Student: What is the target?

Tutor: The KH domain of Drosophila melanogaster mask, an ankyrin repeat and KH domain-containing protein. The site spans a glycine-rich loop and nearby helices and strands.

Student: The target sequence is: MTCKKVQVPVNAISRVIGRGGSNINAIRATTGAHIEVEKQGKNQSERCITIKGLTDATKQAHMLI
The starting antibody Fv is: VH: QVQLVQSGAEVKKPGASVKVSCRASGYSVKDSQISWVRQAPGQGLEWMGWILLYYEATDYSQKLQGRVTMTTDTSTNTVYMELRTLQSDDTAVYYCAREEVVTRPGQTPEGMDVWGQGTTVTVSS VL: DVVMTQSPLSLPVTLGQPASISCRSSQSLVRPLLPTSVNWFQQGPGQSPRRLIYKVSTRGSGVPDRFSGSGSGTDFTLKISRVEAEDVGVYYCMQDSFSPFTFGGGTKVEIK

The predicted pose of the binder on its target:
């Protein structure tokens, strides 16, 4: 089991999430990884995404993000 | 019953801003995505962007980037769209529309299933 | 941006007869992880748009089964098996596969 934290530019986060959460849910379904989009911090240009799961699942999820 | 009720018509001068409200009833705005779509007189439909409270995220049409802001007020179950630096070609009917938020793996949303009644915004000098 | 081209622009139809509206995208709407998403809306005179079809072929809740959608890649079709008087209005396709979401130019359906 591994945990990865990925920083995504604020102007790109909507593409990662997708309309109605569709893209992030597709990544969850395809990889089996647990994915959490952390709350936007003050004055942050990036948004943190936490990925947990088996090594292959977290690696694949990271690549798809 | 799910409904979206929008604020009333607005008349603005070029350079001003407009803020249109869209109040939801029958569900919580945190459980959905709200898209905004506008229609100029005699013209077709144009997507403006969406706001998704569950993820605290927005996506705006590139054409409007920098001029549009979408916000929510969960205490009144209302979504707002503000369009700044208005020009005459912003004259249109502005609609809000709901679609489902999907949080379980494999789900996909059911696009714009509920629409507000529209808000006419007229920009004239 | 994906351009959605509808045809015809105007469609006079006889009550009880079938009608068909075409929508073509400027690029393939096939996606690696997600199904193609194309929607069809009807807008009556002075009314808000009403969703008929989503995800290419799924009818919305409360939409009569005389409406059907089909297509893949770049070519999409809305069919009405037997046109009724209430079916007048302007029909729009919209792709929401890729941001920005884009609508077709509309097809005006009239009874006659």
């Amino acid at each position: 089991m591994t945990c990865k934290k990925v920083q995504v530019p604020v102007n790109a986060i909507s593409r990662v999430i997708g309309r109605g959460g569709s893209n992030i849910n597709a990544i969850r379904a395809t990889t089996g990884a647990h994915i959490e989009v952390e709350k936007q911090g003050k004055n942050q240009s990036e948004r943190c995404i936490t990925i947990k799961g088996l090594t292959d699942a977290t690696k694949q999820a990271h690549m798809l993000i | 019953q799910v409904q979206l009720v929008q604020s009333g018509a607005e008349v603005k001068k070029p350079g001003a801003s407009v803020k249109v409200s869209c109040r939801a009833s029958g569900y919580s705005v945190k459980d959905s995505q709200i898209s905004w779509v506008r229609q100029a007189p005699g013209q077709g439909l144009e997507w403006m962007g969406w706001i998704l409270l569950y993820y605290e995220a927005t996506d705006y049409s590139q054409k409007l980037q920098g001029r549009v802001t979408m916000t929510t007020d969960t205490s009144t179950n209302t979504v707002y769209m503000e369009l700044r630096t208005l020009q005459s070609d912003d004259t249109a009917v502005y609609y809000c529309a709901r679609e489902e938020v999907v949080t379980r793996p494999g789900q996909t949303p059911e696009g714009m299933d509920v629409w507000g009644q529209g808000t006419t915004v007229t920009v004239s000098s | 941006d994906v351009v959605m081209t509808q045809s015809p622009l105007s469609l006079p139809v006889t009550l009880g007869q079938p009608a068909s509206i075409s929508c073509r995208s400027s690029q393939s709407l096939v996606r690696p992880l997600l199904p193609t998403s194309v929607n069809w809306f009807q807008q009556g005179p002075g009314q808000s748009p009403r969703r008929l079809i989503y995800k290419v072929s799924t009818r919305g809740s409360g939409v009569p089964d005389r409406f059907s959608g089909s297509g893949s890649g770049t070519d999409f079709t809305l069919k009405i098996s037997r046109v009724e008087a209430e079916d007048v209005g302007v029909y729009y396709c919209m792709q929401d596969s890729f941001s920005p979401f884009t609508f077709g130019g509309g097809t005006k359906v009239e009874i006659k």

Tutor: H: and L: mark its heavy and light chains, each numbered sequentially; target residues have no prefix. Every structure and binding verdict here comes from computation rather than experiment.

Student: H:Leu52 rests on Gly20, and L:Asp96 forms a salt bridge with Arg19. Claim: swapping H:leucine 52 to phenylalanine and L:aspartate 96 to lysine makes a better binder. Agree or disagree?

Tutor: Disagree; it is predicted to bind worse. The phenylalanine adds Ile17, but the lysine puts positive charge beside Arg19, probably replacing attraction with repulsion. The start remains the working design.

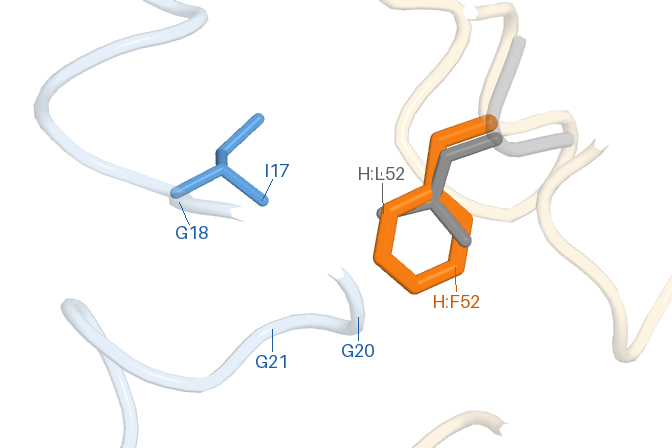
H:leucine 52 to phenylalanine near Ile17 and Gly20, with the old side chain gray, the new orange and target residues blue. In every panel, a dashed line is a polar contact in that particular model; some don't hold up in repeat predictions, and the text doesn't count them.

Student: H:Glu56 hydrogen-bonds through its backbone to Arg47, and L:Leu33 touches Leu64. Should H:glutamate 56 to glycine with L:leucine 33 to valine keep, gain or lose binding?

Tutor: It is likely to lose a great deal. No reliable placement emerges, so contacts cannot explain why.

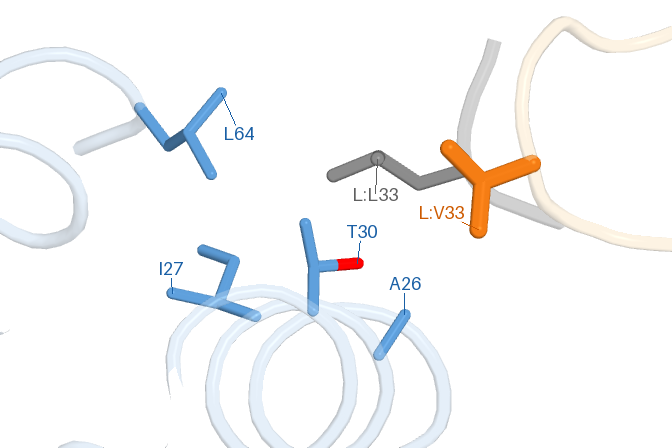
L:leucine 33 to valine, with Thr30 and Leu64.

Student: H:Arg104's backbone bonds to Asn25, while H:Gly106 grazes Asn25 and Ala29. Would H:arginine 104 to tryptophan with H:glycine 106 to glutamate make binding worse or better?

Tutor: Far worse, as modelled. The tryptophan lies against Asn25 and Arg28 and the glutamate skims Asn25, but H:Pro105 leaves Ala29. The loop may accommodate these side chains poorly.

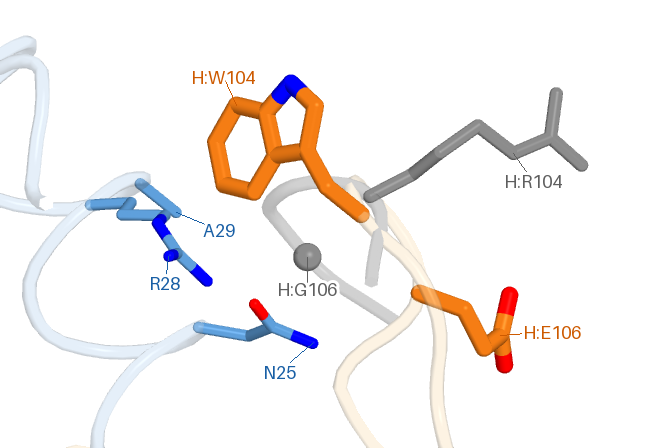
H:arginine 104 to tryptophan and H:glycine 106 to glutamate, with Asn25, Arg28 and Ala29.

Student: L:Leu33 meets Leu64, and L:Leu34 covers Ser22 and Ala26. Will the target be bound less tightly after L:leucine 33 to phenylalanine and L:leucine 34 to lysine?

Tutor: Yes, much less tightly, the prediction says. Neither newcomer holds a steady contact. A rigid ring, a charge, or both may suit this largely nonpolar patch badly.

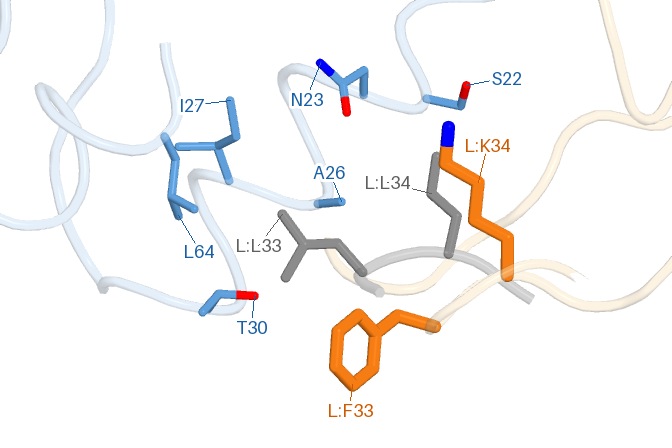
L:leucine 33 to phenylalanine and L:leucine 34 to lysine, with Ser22, Ala26 and Leu64.

Student: H:Glu56 bonds to Arg47, H:Thr58 brushes Ser14, and H:Pro105 touches Ala29. Claim: H:glutamate 56 to aspartate, H:threonine 58 to glutamine and H:proline 105 to valine improve binding. Agree?

Tutor: Disagree; predicted binding is about equal. Each replacement keeps its predecessor's contact, which probably explains the tie. The working design stays.

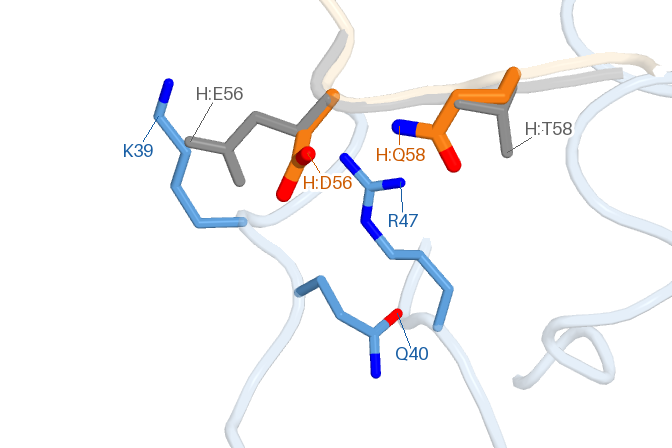
H:glutamate 56 to aspartate and H:threonine 58 to glutamine, with Gln40 and Arg47.

Student: H:Tyr55 nestles against Ile17, Ile24 and Val37 and bonds to Arg28 and Arg47. H:Asp59 bonds to Ser14, and L:Asp96 pairs with Arg19. Should H:tyrosine 55 to serine, H:aspartate 59 to leucine and L:aspartate 96 to glutamate keep, gain or lose binding?

Tutor: A large loss is likely. The mutant has no trustworthy bound arrangement. Removing the ring may matter, but no swap is isolated.

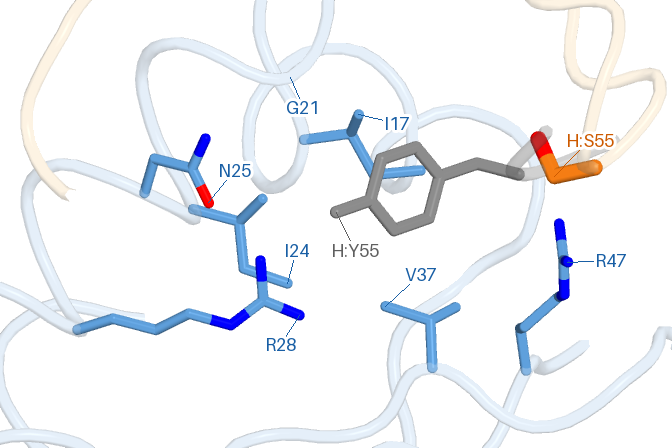
H:tyrosine 55 to serine, overlaid on the earlier pose, with Ile17, Arg28 and Val37.

Student: H:Leu52 touches Gly20, and H:Ala57 hardly reaches Ile17. Would H:leucine 52 to isoleucine with H:alanine 57 to valine make binding worse or better?

Tutor: Better, by prediction, so this becomes the working design. The isoleucine keeps Gly20, and the valine fits against Ile13, Ser14 and Ile17. Added nonpolar packing plausibly helps, though the swaps share the credit.

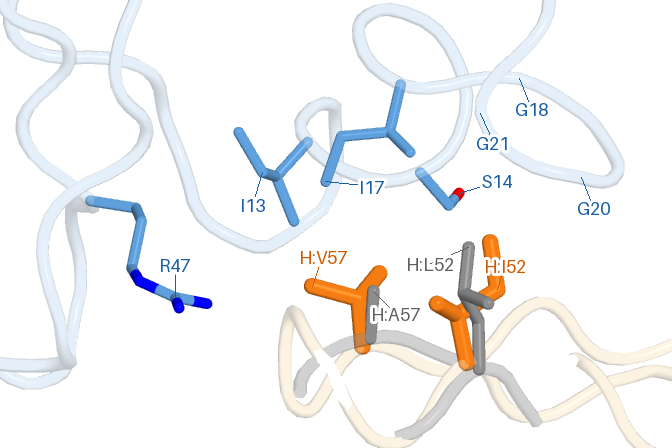
H:leucine 52 to isoleucine and H:alanine 57 to valine, with Ile13, Ser14, Ile17 and Gly20.

Student: H:Tyr55 now contacts Ile17, Val37 and Arg47, and L:Ser37 bonds to Arg19. Will binding loosen after H:tyrosine 55 to asparagine and L:serine 37 to threonine?

Tutor: Yes, it is expected to loosen greatly. The placement is uncertain; perhaps small, polar asparagine cannot replace the ring's packing.

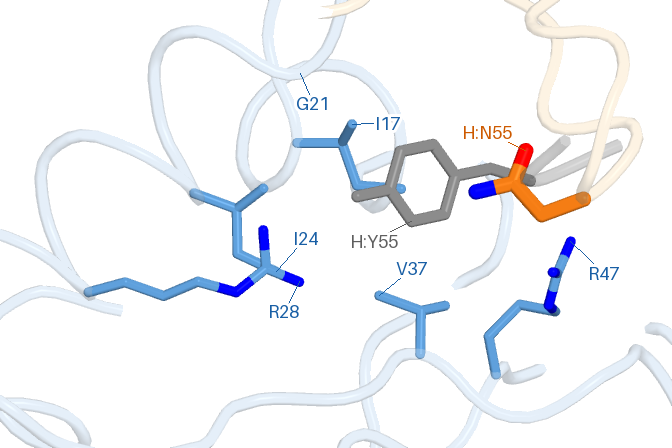
H:tyrosine 55 to asparagine, with Ile17, Val37 and Arg47.

Student: H:Glu110 has no stable contact, and L:Leu33 touches Leu64. Claim: H:glutamate 110 to glycine with L:leucine 33 to methionine beats the working design. Agree?

Tutor: Disagree; computed binding is worse. The glycine grazes Arg19, and the methionine meets Thr30 instead of Leu64. Leaving that hydrophobic partner might be the cost.

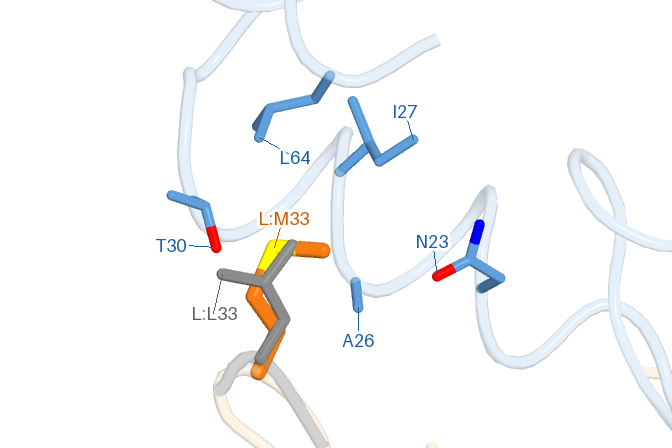
L:leucine 33 to methionine, with Thr30 and Leu64.

Student: H:Asp59 bonds to Ser14, and H:Pro105 rests on Ala29. Should H:aspartate 59 to methionine with H:proline 105 to arginine keep, gain or lose binding?

Tutor: It is likely to lose heavily. The arginine keeps Ala29 and bonds to Gly32's backbone, while the methionine touches Ser14 without bonding. Losing that bond or proline's stiffness could be responsible.

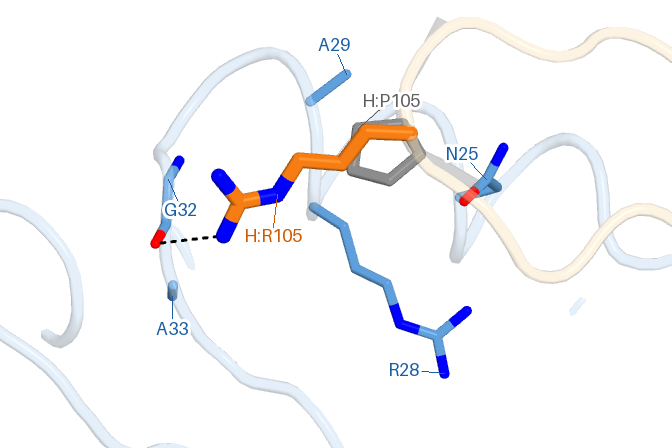
H:proline 105 to arginine, with Ala29 and Gly32.

Student: H:Tyr55 contacts Ile17, Val37 and Arg47, H:Pro105 meets Ala29, and H:Pro109 lies along Arg19, Gly20 and Ser22. Would H:tyrosine 55 to asparagine, H:proline 105 to leucine and H:proline 109 to arginine be worse or better?

Tutor: Far worse in predicted binding, with no dependable pose. The missing ring and a positive charge near Arg19 are both suspects.

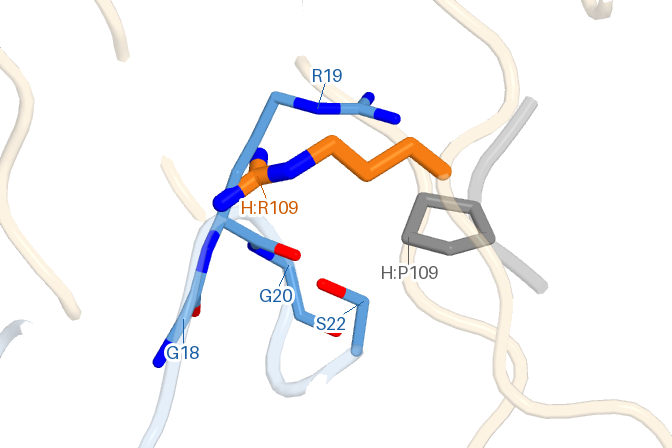
H:proline 109 to arginine, overlaid on the earlier pose, with Arg19, Gly20 and Ser22.

Student: H:Glu56 now only skims Arg47, and H:Thr108 lacks a steady partner. Will binding loosen after H:glutamate 56 to aspartate and H:threonine 108 to aspartate?

Tutor: No, it is modelled as about equally tight, so the working design stays. H:Asp56's backbone bonds to Arg47, and H:Asp108 just brushes Arg19 and Ser22. Backbone bonds lost elsewhere, to Asn25 and Arg19, may offset this.

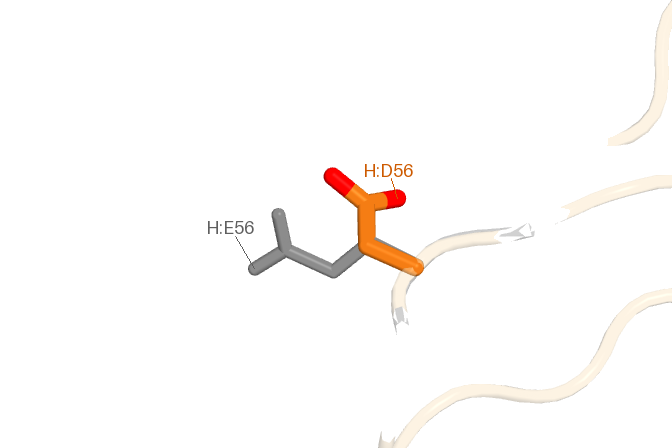
H:glutamate 56 to aspartate, with no target residue close enough to draw.

Student: Neither H:Thr108 nor H:Glu110 holds the target steadily. Claim: H:threonine 108 to aspartate with H:glutamate 110 to glycine binds better. Agree?

Tutor: Agree, it is predicted to, and both swaps join the working design. H:Asp108 forms a salt bridge with Arg19 and touches Ser22, while H:Gly110 grazes Arg19. Neither swap brings a gain in its earlier pairing, so glycine may let the loop position the aspartate.

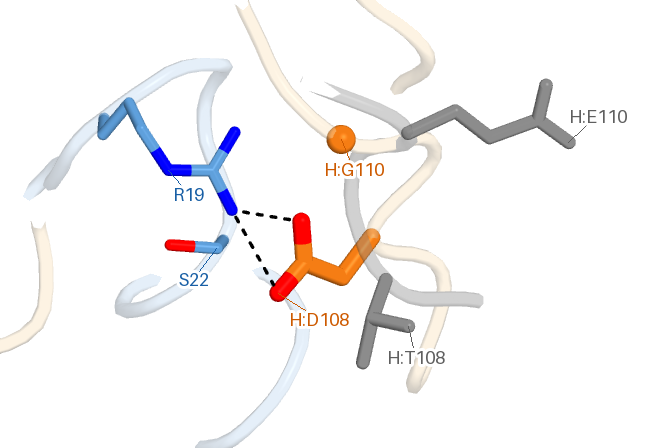
H:threonine 108 to aspartate and H:glutamate 110 to glycine, with Arg19 and Ser22.

Student: H:Tyr55 engages Ile17, Val37, Arg28 and Arg47, H:Arg104 bonds to Asn25, and L:Leu33 touches Thr30 and Leu64. Should H:tyrosine 55 to aspartate, H:arginine 104 to phenylalanine and L:leucine 33 to tyrosine keep, gain or lose binding?

Tutor: Expect a steep loss. The mutant cannot be placed with confidence, though a charge against Ile17 and Val37 is plausibly costly.

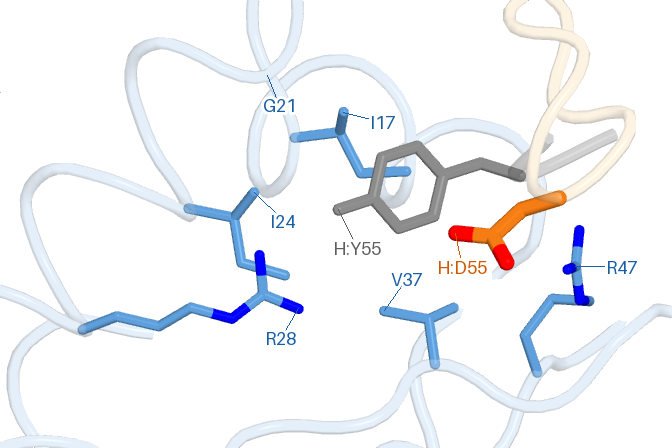
H:tyrosine 55 to aspartate, with Ile17, Arg28 and Val37.

Student: H:Glu56 bonds to Arg47, H:Asp113 has no lasting contact, and L:Leu33 touches Thr30 and Leu64. Would H:glutamate 56 to aspartate, H:aspartate 113 to glutamate and L:leucine 33 to methionine make binding worse or better?

Tutor: Better, as computed, and all three carry forward. H:Asp56 keeps the backbone bond, H:Glu113 stays unengaged, and L:Met33 lies against Ile27 and Leu64. That hydrophobic fit may help, but methionine also appears in a losing mutant, so context seems to matter.

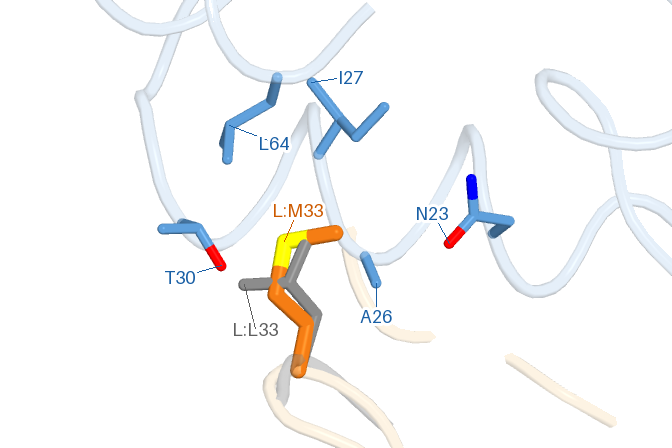
L:leucine 33 to methionine, with Ile27 and Leu64.

Student: H:Tyr55 still engages Ile17, Val37, Arg28 and Arg47, and H:Pro105 rests on Arg28 and Ala29. Will binding loosen after H:tyrosine 55 to isoleucine and H:proline 105 to histidine?

Tutor: Yes, predicted binding is far weaker. The isoleucine keeps Ile17 and Arg47 but loses Val37 and Arg28, and the histidine finds no steady partner. Tyrosine's reach and hydroxyl may matter, as may proline's shape.

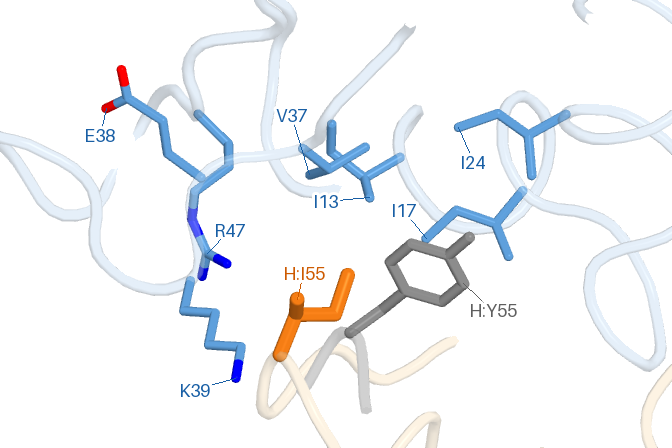
H:tyrosine 55 to isoleucine, with Ile17, Val37 and Arg47.

Student: Which design is best overall?

Tutor: The one carrying H:Ile52, H:Asp56, H:Val57, H:Asp108, H:Gly110, H:Glu113 and L:Met33. It is predicted to bind far better than the start, with a confidently modelled interface.

Its sequence is: VH: QVQLVQSGAEVKKPGASVKVSCRASGYSVKDSQISWVRQAPGQGLEWMGWIILYYDVTDYSQKLQGRVTMTTDTSTNTVYMELRTLQSDDTAVYYCAREEVVTRPGQDPGGMEVWGQGTTVTVSS VL: DVVMTQSPLSLPVTLGQPASISCRSSQSLVRPMLPTSVNWFQQGPGQSPRRLIYKVSTRGSGVPDRFSGSGSGTDFTLKISRVEAEDVGVYYCMQDSFSPFTFGGGTKVEIK

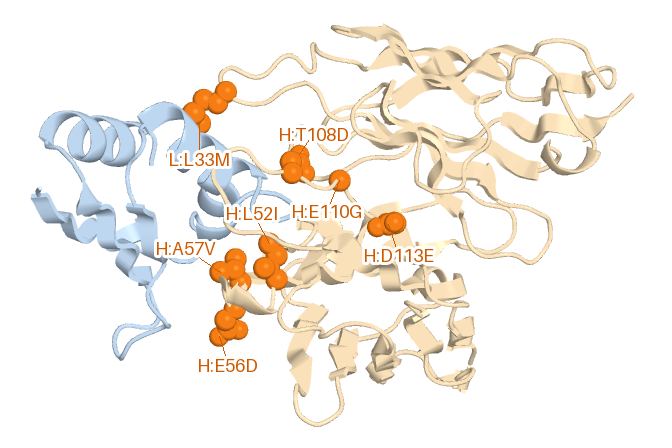
The final complex, with the target pale blue, the binder pale orange and changed side chains as orange spheres.

Student: What does this target want from a binder?

Tutor: The predictions favor surrounding Arg19 with acids at H:99, H:108 and L:96, alongside the aromatic H:Trp50 and L:Phe101, with glycine at H:110 accompanying H:Asp108. They favor nonpolar side chains at H:52 over Gly20, H:57 against Ile13 and Ile17, L:33 against Leu64 and L:34 against Ala26. They also favor keeping H:Tyr55 between Ile17, Val37 and Arg28, H:Asp59 on Ser14, and the loop around H:Pro105, whose backbone holds Asn25.

They argue against positive charge near Arg19, aromatics at L:33 or H:104, and replacing H:Tyr55, although each warning comes from mutants carrying several swaps.